Q: The target is the tetratricopeptide TPR_2 repeat protein from Nostocales.

Target sequence: MIKYEQGDKETAIKQWQKAMKIDNKSAEPILALAVALYTKGEQQQAYQLAETALKLDKNFADTNFLKKNLWGDKIIADTQKLLSTPKMKTLLSQLR

Starting nanobody, numbered sequentially: EVQLVESGGGLVQAGGSLRLSCVASGITVEDSLLAWYRQPPGNERDWVATIVISVTVYADSVKGRFTVSRDNAKNTLYLQMNSLEPEDTATYYCWDLINDIWGQGTLVTVSS

This is the structural model for those sequences.
Amino acid sequence: MIKYEQGDKETAIKQWQKAMKIDNKSAEPILALAVALYTKGEQQQAYQLAETALKLDKNFADTNFLKKNLWGDKIIADTQKLLSTPKMKTLLSQLR
Amino acid sequence: EVQLVESGGGLVQAGGSLRLSCVASGITVEDSLLAWYRQPPGNERDWVATIVISVTVYADSVKGRFTVSRDNAKNTLYLQMNSLEPEDTATYYCWDLINDIWGQGTLVTVSS
């Protein structure tokens, strides 16, 4: 997802919506959308979408797993910011 | 040209139910990223719920009381609101996340 690393979040979101239409049970585009929304100030949506994504595949909470799935440095850093919030720590503790 | 039109607002007693509609044109509701927001009198818009293709998420304050659904044949998004409280009083908007288009809103007033 090169557009996110280039700062074009709107184009990145359109590409993830397209991916979700093809495979609507994939955790990857749902988490990516949550991260982008978080950086745009849509925090409550982001928390709930991130929880949904990690219920589908909790490996996406792991930075090394994201690197293996070719996530760029910017989106990984933003993902770490989202998942480190008190809200997400509480939500994730309830999934384990 | 994307256009969203909300309707179904009105006055309802606490504990009651109301169904809001958001009729879309220029987009297909089934394929879209759509959300419900509300703006209480004198306050900023608050997120209510989002539907992403087959995934629906809700704000904590409405979980279990509000349900989002859609009718693809009518290209319409619904918000079913049950167990309404006075704190639910607001103008309700639907929002197309991708195109950044808002409807004009529909007023819901919940009396105690």
């Amino acid at each position: 997802m090169i557009k996110y690393e280039q700062g074009d979040k709107e184009t990145a979101i359109k590409q993830w919506q397209k991916a979700m239409k093809i495979d609507n049970k994939s955790a990857e585009p749902i988490l990516a959308l949550a991260v982008a929304l978080y950086t745009k100030g849509e925090q409550q949506q982001a928390y709930q979408l991130a929880e949904t994504a990690l219920k589908l595949d909790k490996n996406f909470a792991d930075t090394n797993f994201l690197k293996k799935n070719l996530w760029g440095d910017k989106i990984i850093a933003d993902t770490q910011k989202l998942l480190s919030t008190p809200k997400m720590k509480t939500l994730l503790s309830q999934l384990r | 040209e994307v256009q969203l039109v909300e309707s179904g607002g009105g006055l309802v007693q606490a504990g009651g139910s109301l169904r809001l509609s958001c009729v879309a044109s220029g987009i297909t509701v089934e394929d879209s990223l759509l959300a419900w927001y509300r703006q209480p009198p004198g306050n900023e818009r608050d997120w209510v719920a989002t539907i992403v293709i087959s995934v629906t998420v809700y704000a904590d304050s409405v979980k279990g009381r509000f349900t989002v659904s859609r009718d693809n044949a009518k290209n319409t998004l619904y918000l079913q609101m049950n167990s309404l409280e006075p704190e639910d009083t607001a103008t309700y908007y639907c929002w197309d996340l991708i195109n950044d288009i808002w409807g004009q809103g529909t007023l819901v007033t919940v009396s105690s």

A: All structures and binding outcomes here are computer predictions, not measurements.

Q: Does the binder with Y58Q, in CDR2, bind more tightly than the starting design?

A: No, predicted binding is essentially unchanged. Tyrosine and glutamine both only graze the target's Q48, so the ring seems to contribute little. The starting design remains the incumbent.

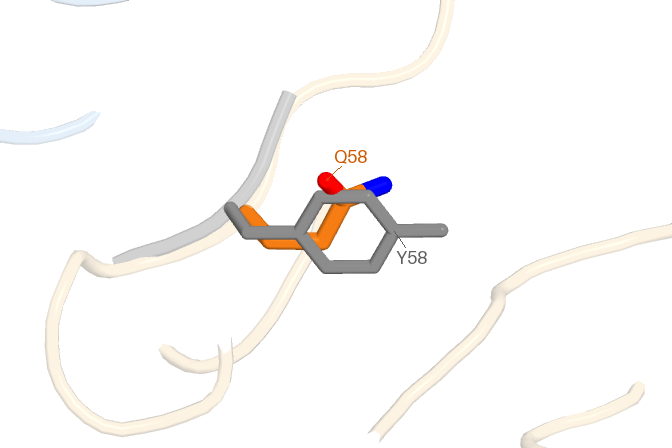
Y58Q, with no target residue near enough to draw; close-ups show old side chains in gray, new ones in orange and target residues in blue. Here and below, any dashes link polar atoms that lie close in one sampled model; some don't hold up in repeat predictions, and the text doesn't count them.

Q: Is Y58A an upgrade?

A: It's a sideways move in the prediction, and is not kept. Alanine also just brushes the target's Q48, reinforcing the impression that this position needs no large side chain.

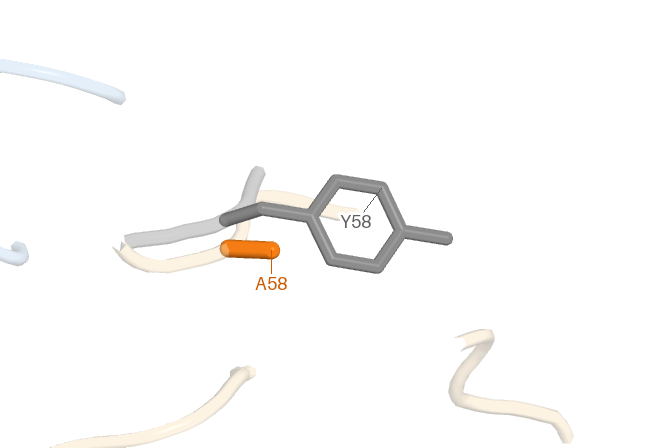
Y58A, with no target residue close enough to show.

Q: Tighter or looser binding after S32I, in CDR1?

A: Neither, as modelled, so the incumbent stays. Serine hardly reaches the target's Q17, whereas isoleucine hydrogen-bonds to it through the backbone. The binder's D31 loses its own backbone bond to Q17, so one bond may simply replace another.

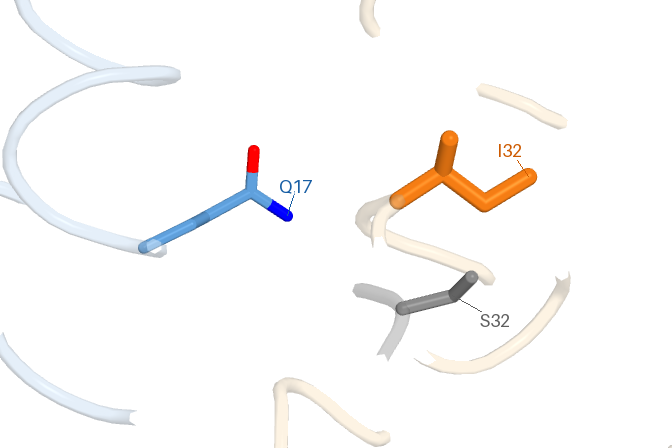
S32I beside the target's Q17.

Q: Does the V57T variant, in CDR2, bind more tightly?

A: No, predicted binding is weaker, and valine stays. Both side chains rest against the target's helical Q48 and L49. Threonine has much the same shape but swaps a methyl for a hydroxyl, probably a poorer neighbor for leucine.

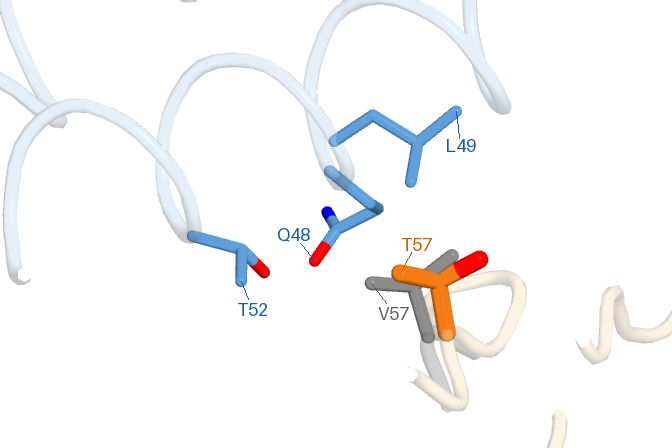
V57T with the target's Q48, L49 and T52.

Q: Are T28D in CDR1 and S54G and T56I in CDR2 together an upgrade?

A: They are a predicted sideways move, and none is kept. Binder positions 28 and 56 make no lasting target contact before or after. Glycine gives up most of serine's contact with the target's loop residue N24, while the binder's I53 gains contact with target K21.

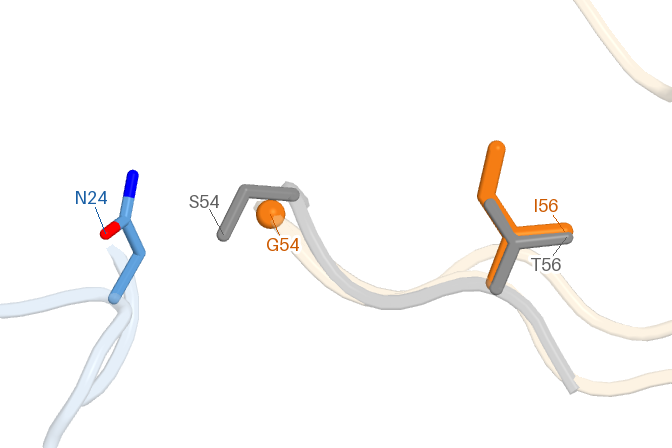
S54G and T56I, with the target's N24.

Q: Tighter or looser after D31N, in CDR1?

A: Far looser by prediction, with no reliable bound arrangement, so aspartate stays. It forms a salt bridge with the target's K21, lies against that lysine, and bonds through its backbone to target Q17. Asparagine is similar in size but neutral, which suggests that the charge matters.

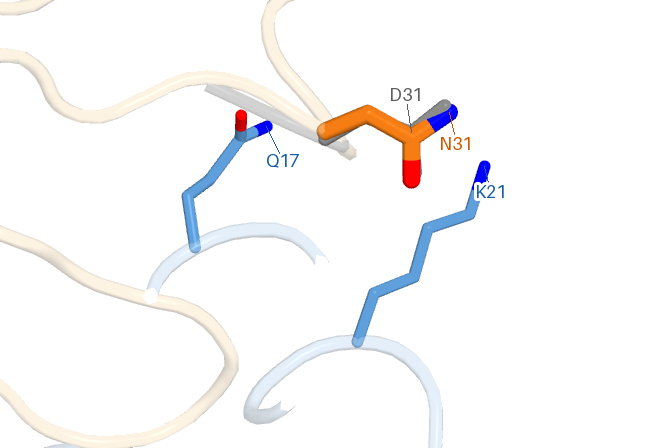
D31N laid onto the earlier design's pose, with the target's Q17 and K21.

Q: Does the design with D31S, S54L and CDR3's L97F bind more tightly?

A: No, it is predicted to be far weaker and is dropped. Its placement is too uncertain to read new contacts. The original residues met the target's K21, N24 and L37, respectively. Losing the salt bridge is a plausible cause, but the three mutations share the result.

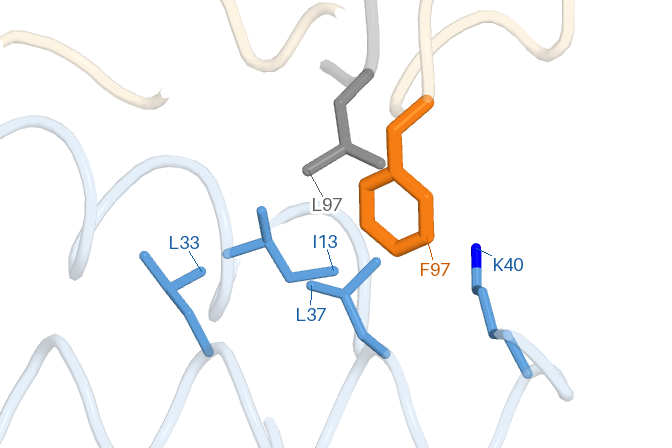
L97F with the target's I13, L33, L37 and K40.

Q: Is I98S, in CDR3, an upgrade?

A: Yes, it's a predicted upgrade and becomes the incumbent. Isoleucine lay against the target's K14 and Q17, while serine hydrogen-bonds to Q17. A small polar group seems to suit these polar helix residues better than a branched hydrocarbon does.

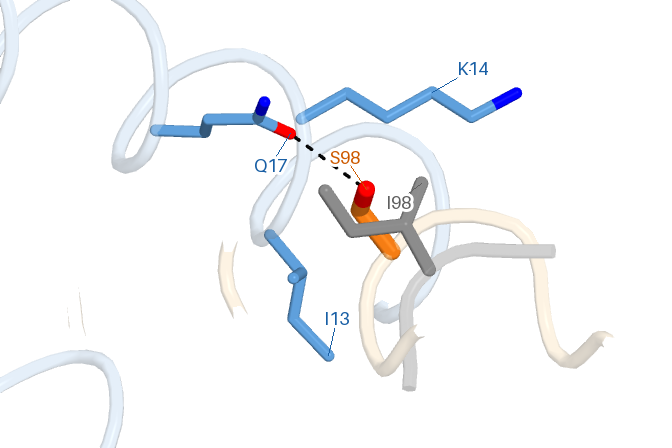
I98S with the target's I13, K14 and Q17.

Q: Tighter or looser after W95R, also in CDR3?

A: Tighter, as computed, so R95 joins S98 in the incumbent. Tryptophan only skimmed the target's Q45, whereas arginine forms a salt bridge with the target's loop residue E42. That charge pairing likely helps, though the binder's V55 also gains contact with target M20 and I30.

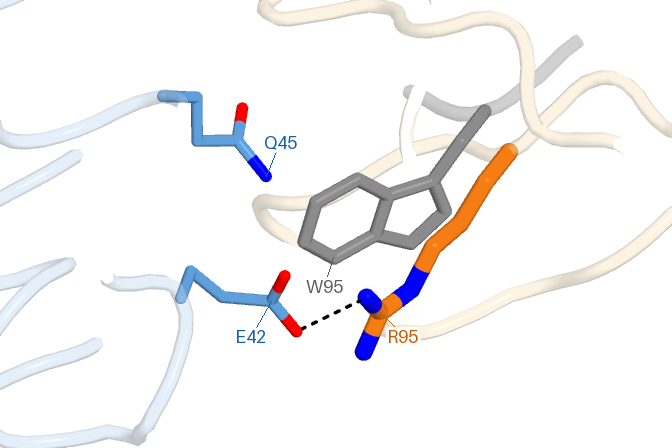
W95R with the target's E42 and Q45.

Q: Does the V57Q variant bind more tightly than this incumbent?

A: No, predicted binding is far weaker, and the mutation is discarded. Glutamine keeps valine's contacts with the target's Q48 and L49 and adds a hydrogen bond to T52. However, the binder's framework loses two links, D60 to target K87 and K63 to target Q48. As with threonine, polarity seems unwelcome here, and the extra length may disturb nearby contacts.

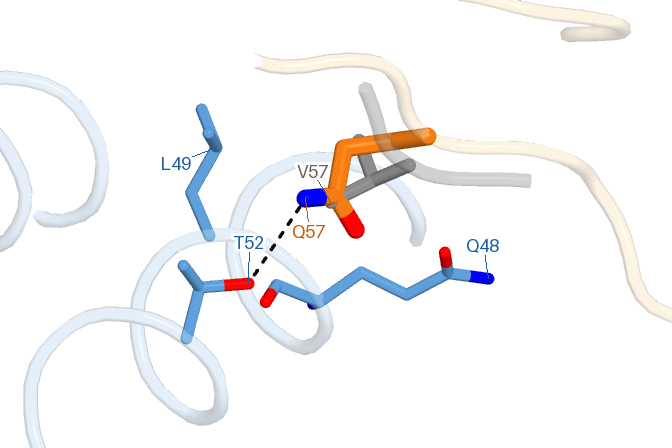
V57Q with the target's Q48, L49 and T52.

Q: Is D31R an upgrade?

A: No, it's a predicted downgrade, so D31 stays. The backbone bond to the target's Q17 survives, but the salt bridge gives way to a positive charge beside target K21, which probably repels it. Charge alone doesn't explain why neutral asparagine fares worse, although that mutation sits in an earlier design.

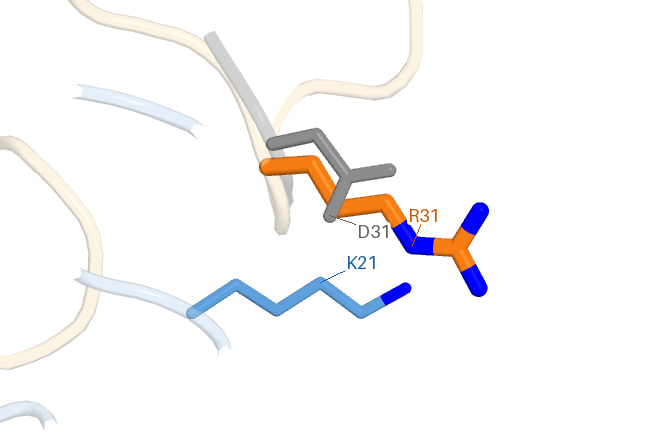
D31R beside the target's K21.

Q: Tighter or looser after D31E, V57L and L97I together?

A: Looser in the prediction, and all are dropped. Glutamate preserves the salt bridge to the target's K21, leucine adds target Q45 to valine's contacts, and position 97 still touches only lightly. Meanwhile the binder's V55 leaves target M20 and I30, and its D60 loses target K87. The longer side chains may shift the fit, but no single mutation can be blamed.

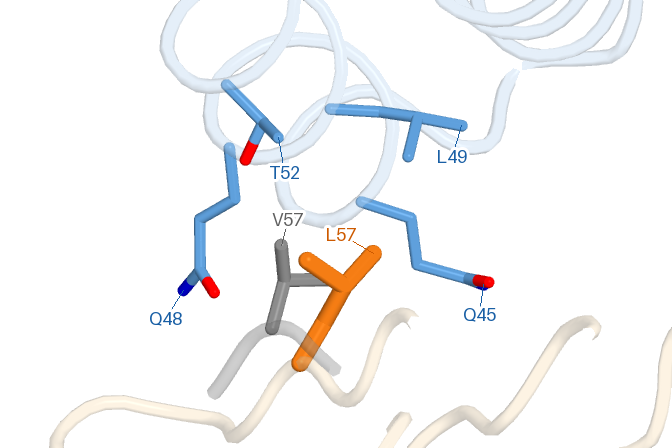
V57L with the target's Q45, Q48, L49 and T52.

Q: Does the design with S54G, L97F and S98E bind more tightly?

A: No, modelled binding is weaker, and the incumbent holds. Phenylalanine settles against the target's L37, E42 and Q45, where leucine only brushed Q45. But glycine largely lets go of target N24, and glutamate touches target K14 without serine's hydrogen bond to Q17. Those losses may outweigh the added packing.

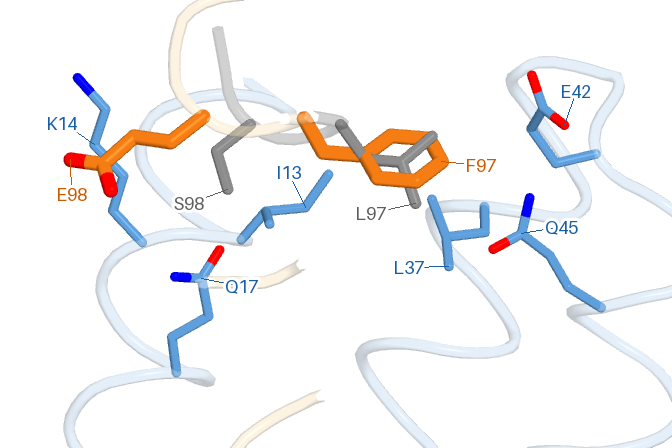
S98E and L97F with the target's I13, K14, Q17, L37, E42 and Q45.

Q: Are S32G, Y58R and S98D together an upgrade?

A: Yes, they're a predicted upgrade, and all enter the incumbent. Positions 32 and 58 still only graze the target's Q17 and Q48, respectively. Aspartate keeps serine's bond to Q17 and its contact with target K14, now placing a negative charge near that lysine. This could help, though no salt bridge appears there and the credit cannot be divided.

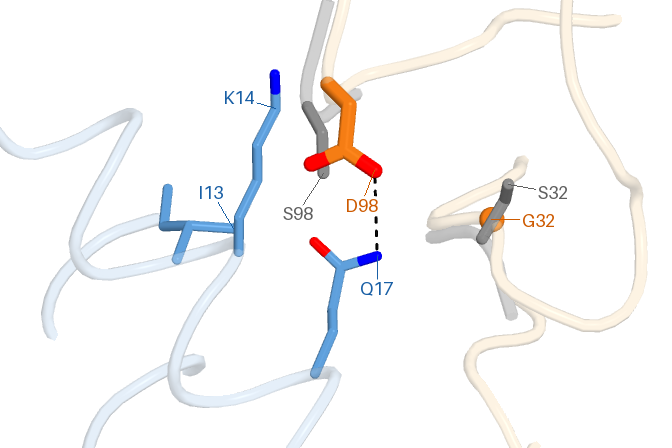
S98D and S32G with the target's I13, K14 and Q17.

Q: Tighter or looser after G32S, T56I and D98I?

A: Looser, as predicted, so none is kept. Serine gains a backbone bond to the target's Q17, and position 56 remains out of contact. Isoleucine at 98 lies against target I13 and K14 but loses aspartate's bond to Q17. That fits the earlier preference for a short polar residue, without isolating it.

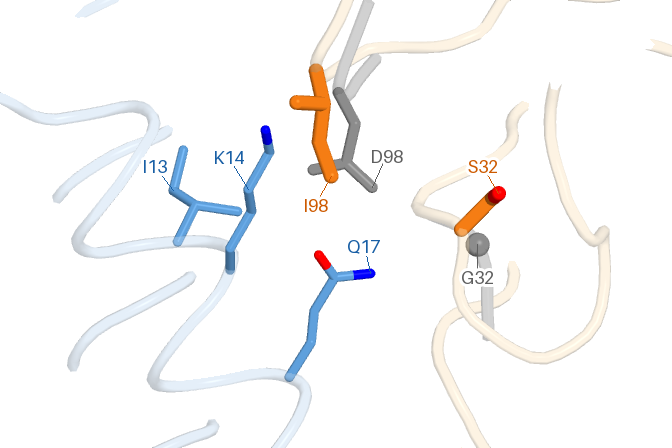
D98I and G32S with the target's I13, K14 and Q17.

Q: Does the binder with L33P, in CDR1, bind more tightly?

A: No, predicted binding is far weaker, and leucine stays. It rests on the target's own L33, a contact proline keeps while adding target Q17. Yet the binder's D31 and V52 lose Q17, and its S54 loses target N24. Proline restricts the backbone and lacks an amide hydrogen, so it may distort the loop.

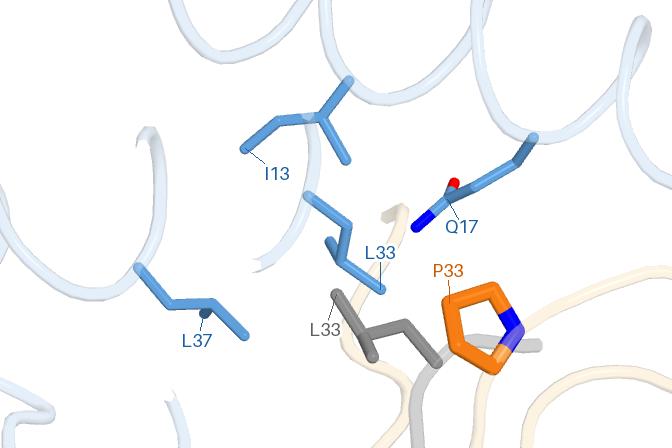
L33P with the target's I13, Q17, L33 and L37.

Q: Which design is best overall?

A: The one carrying S32G, Y58R, W95R and I98D relative to the start. It is predicted to bind far better, with a confidently modelled interface.

Final sequence: EVQLVESGGGLVQAGGSLRLSCVASGITVEDGLLAWYRQPPGNERDWVATIVISVTVRADSVKGRFTVSRDNAKNTLYLQMNSLEPEDTATYYCRDLDNDIWGQGTLVTVSS

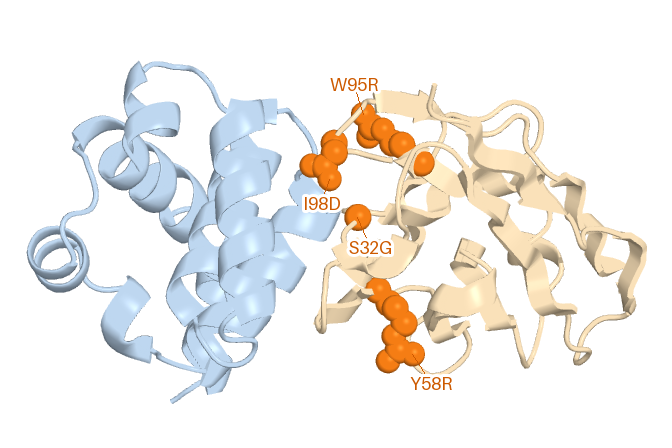
The final complex, with the target in pale blue, the binder in pale orange and side chains that differ from the start as orange spheres.

Q: What does this target want from a binder?

A: The predictions favor complementary charges: aspartate at binder position 31 for the target's K21, and arginine at 95 for its E42. At 98 they favor a short polar side chain, serine or aspartate, that can hydrogen-bond to target Q17.

They also favor valine at 57 against the target's Q48 and L49, and leucine at 33 against target L33. The binder's V52, I53 and V55 cover target M20, while framework residues Y37, W47, D60 and K63 engage the target's E42, Q45, Q48 and K87, though none of these binder residues is tested by mutation. Position 58 appears tolerant.

The predictions argue against losing the negative charge at 31, polar residues at 57, isoleucine at 98 and proline at 33. An added contact is no guarantee of improvement, especially when established ones disappear with it.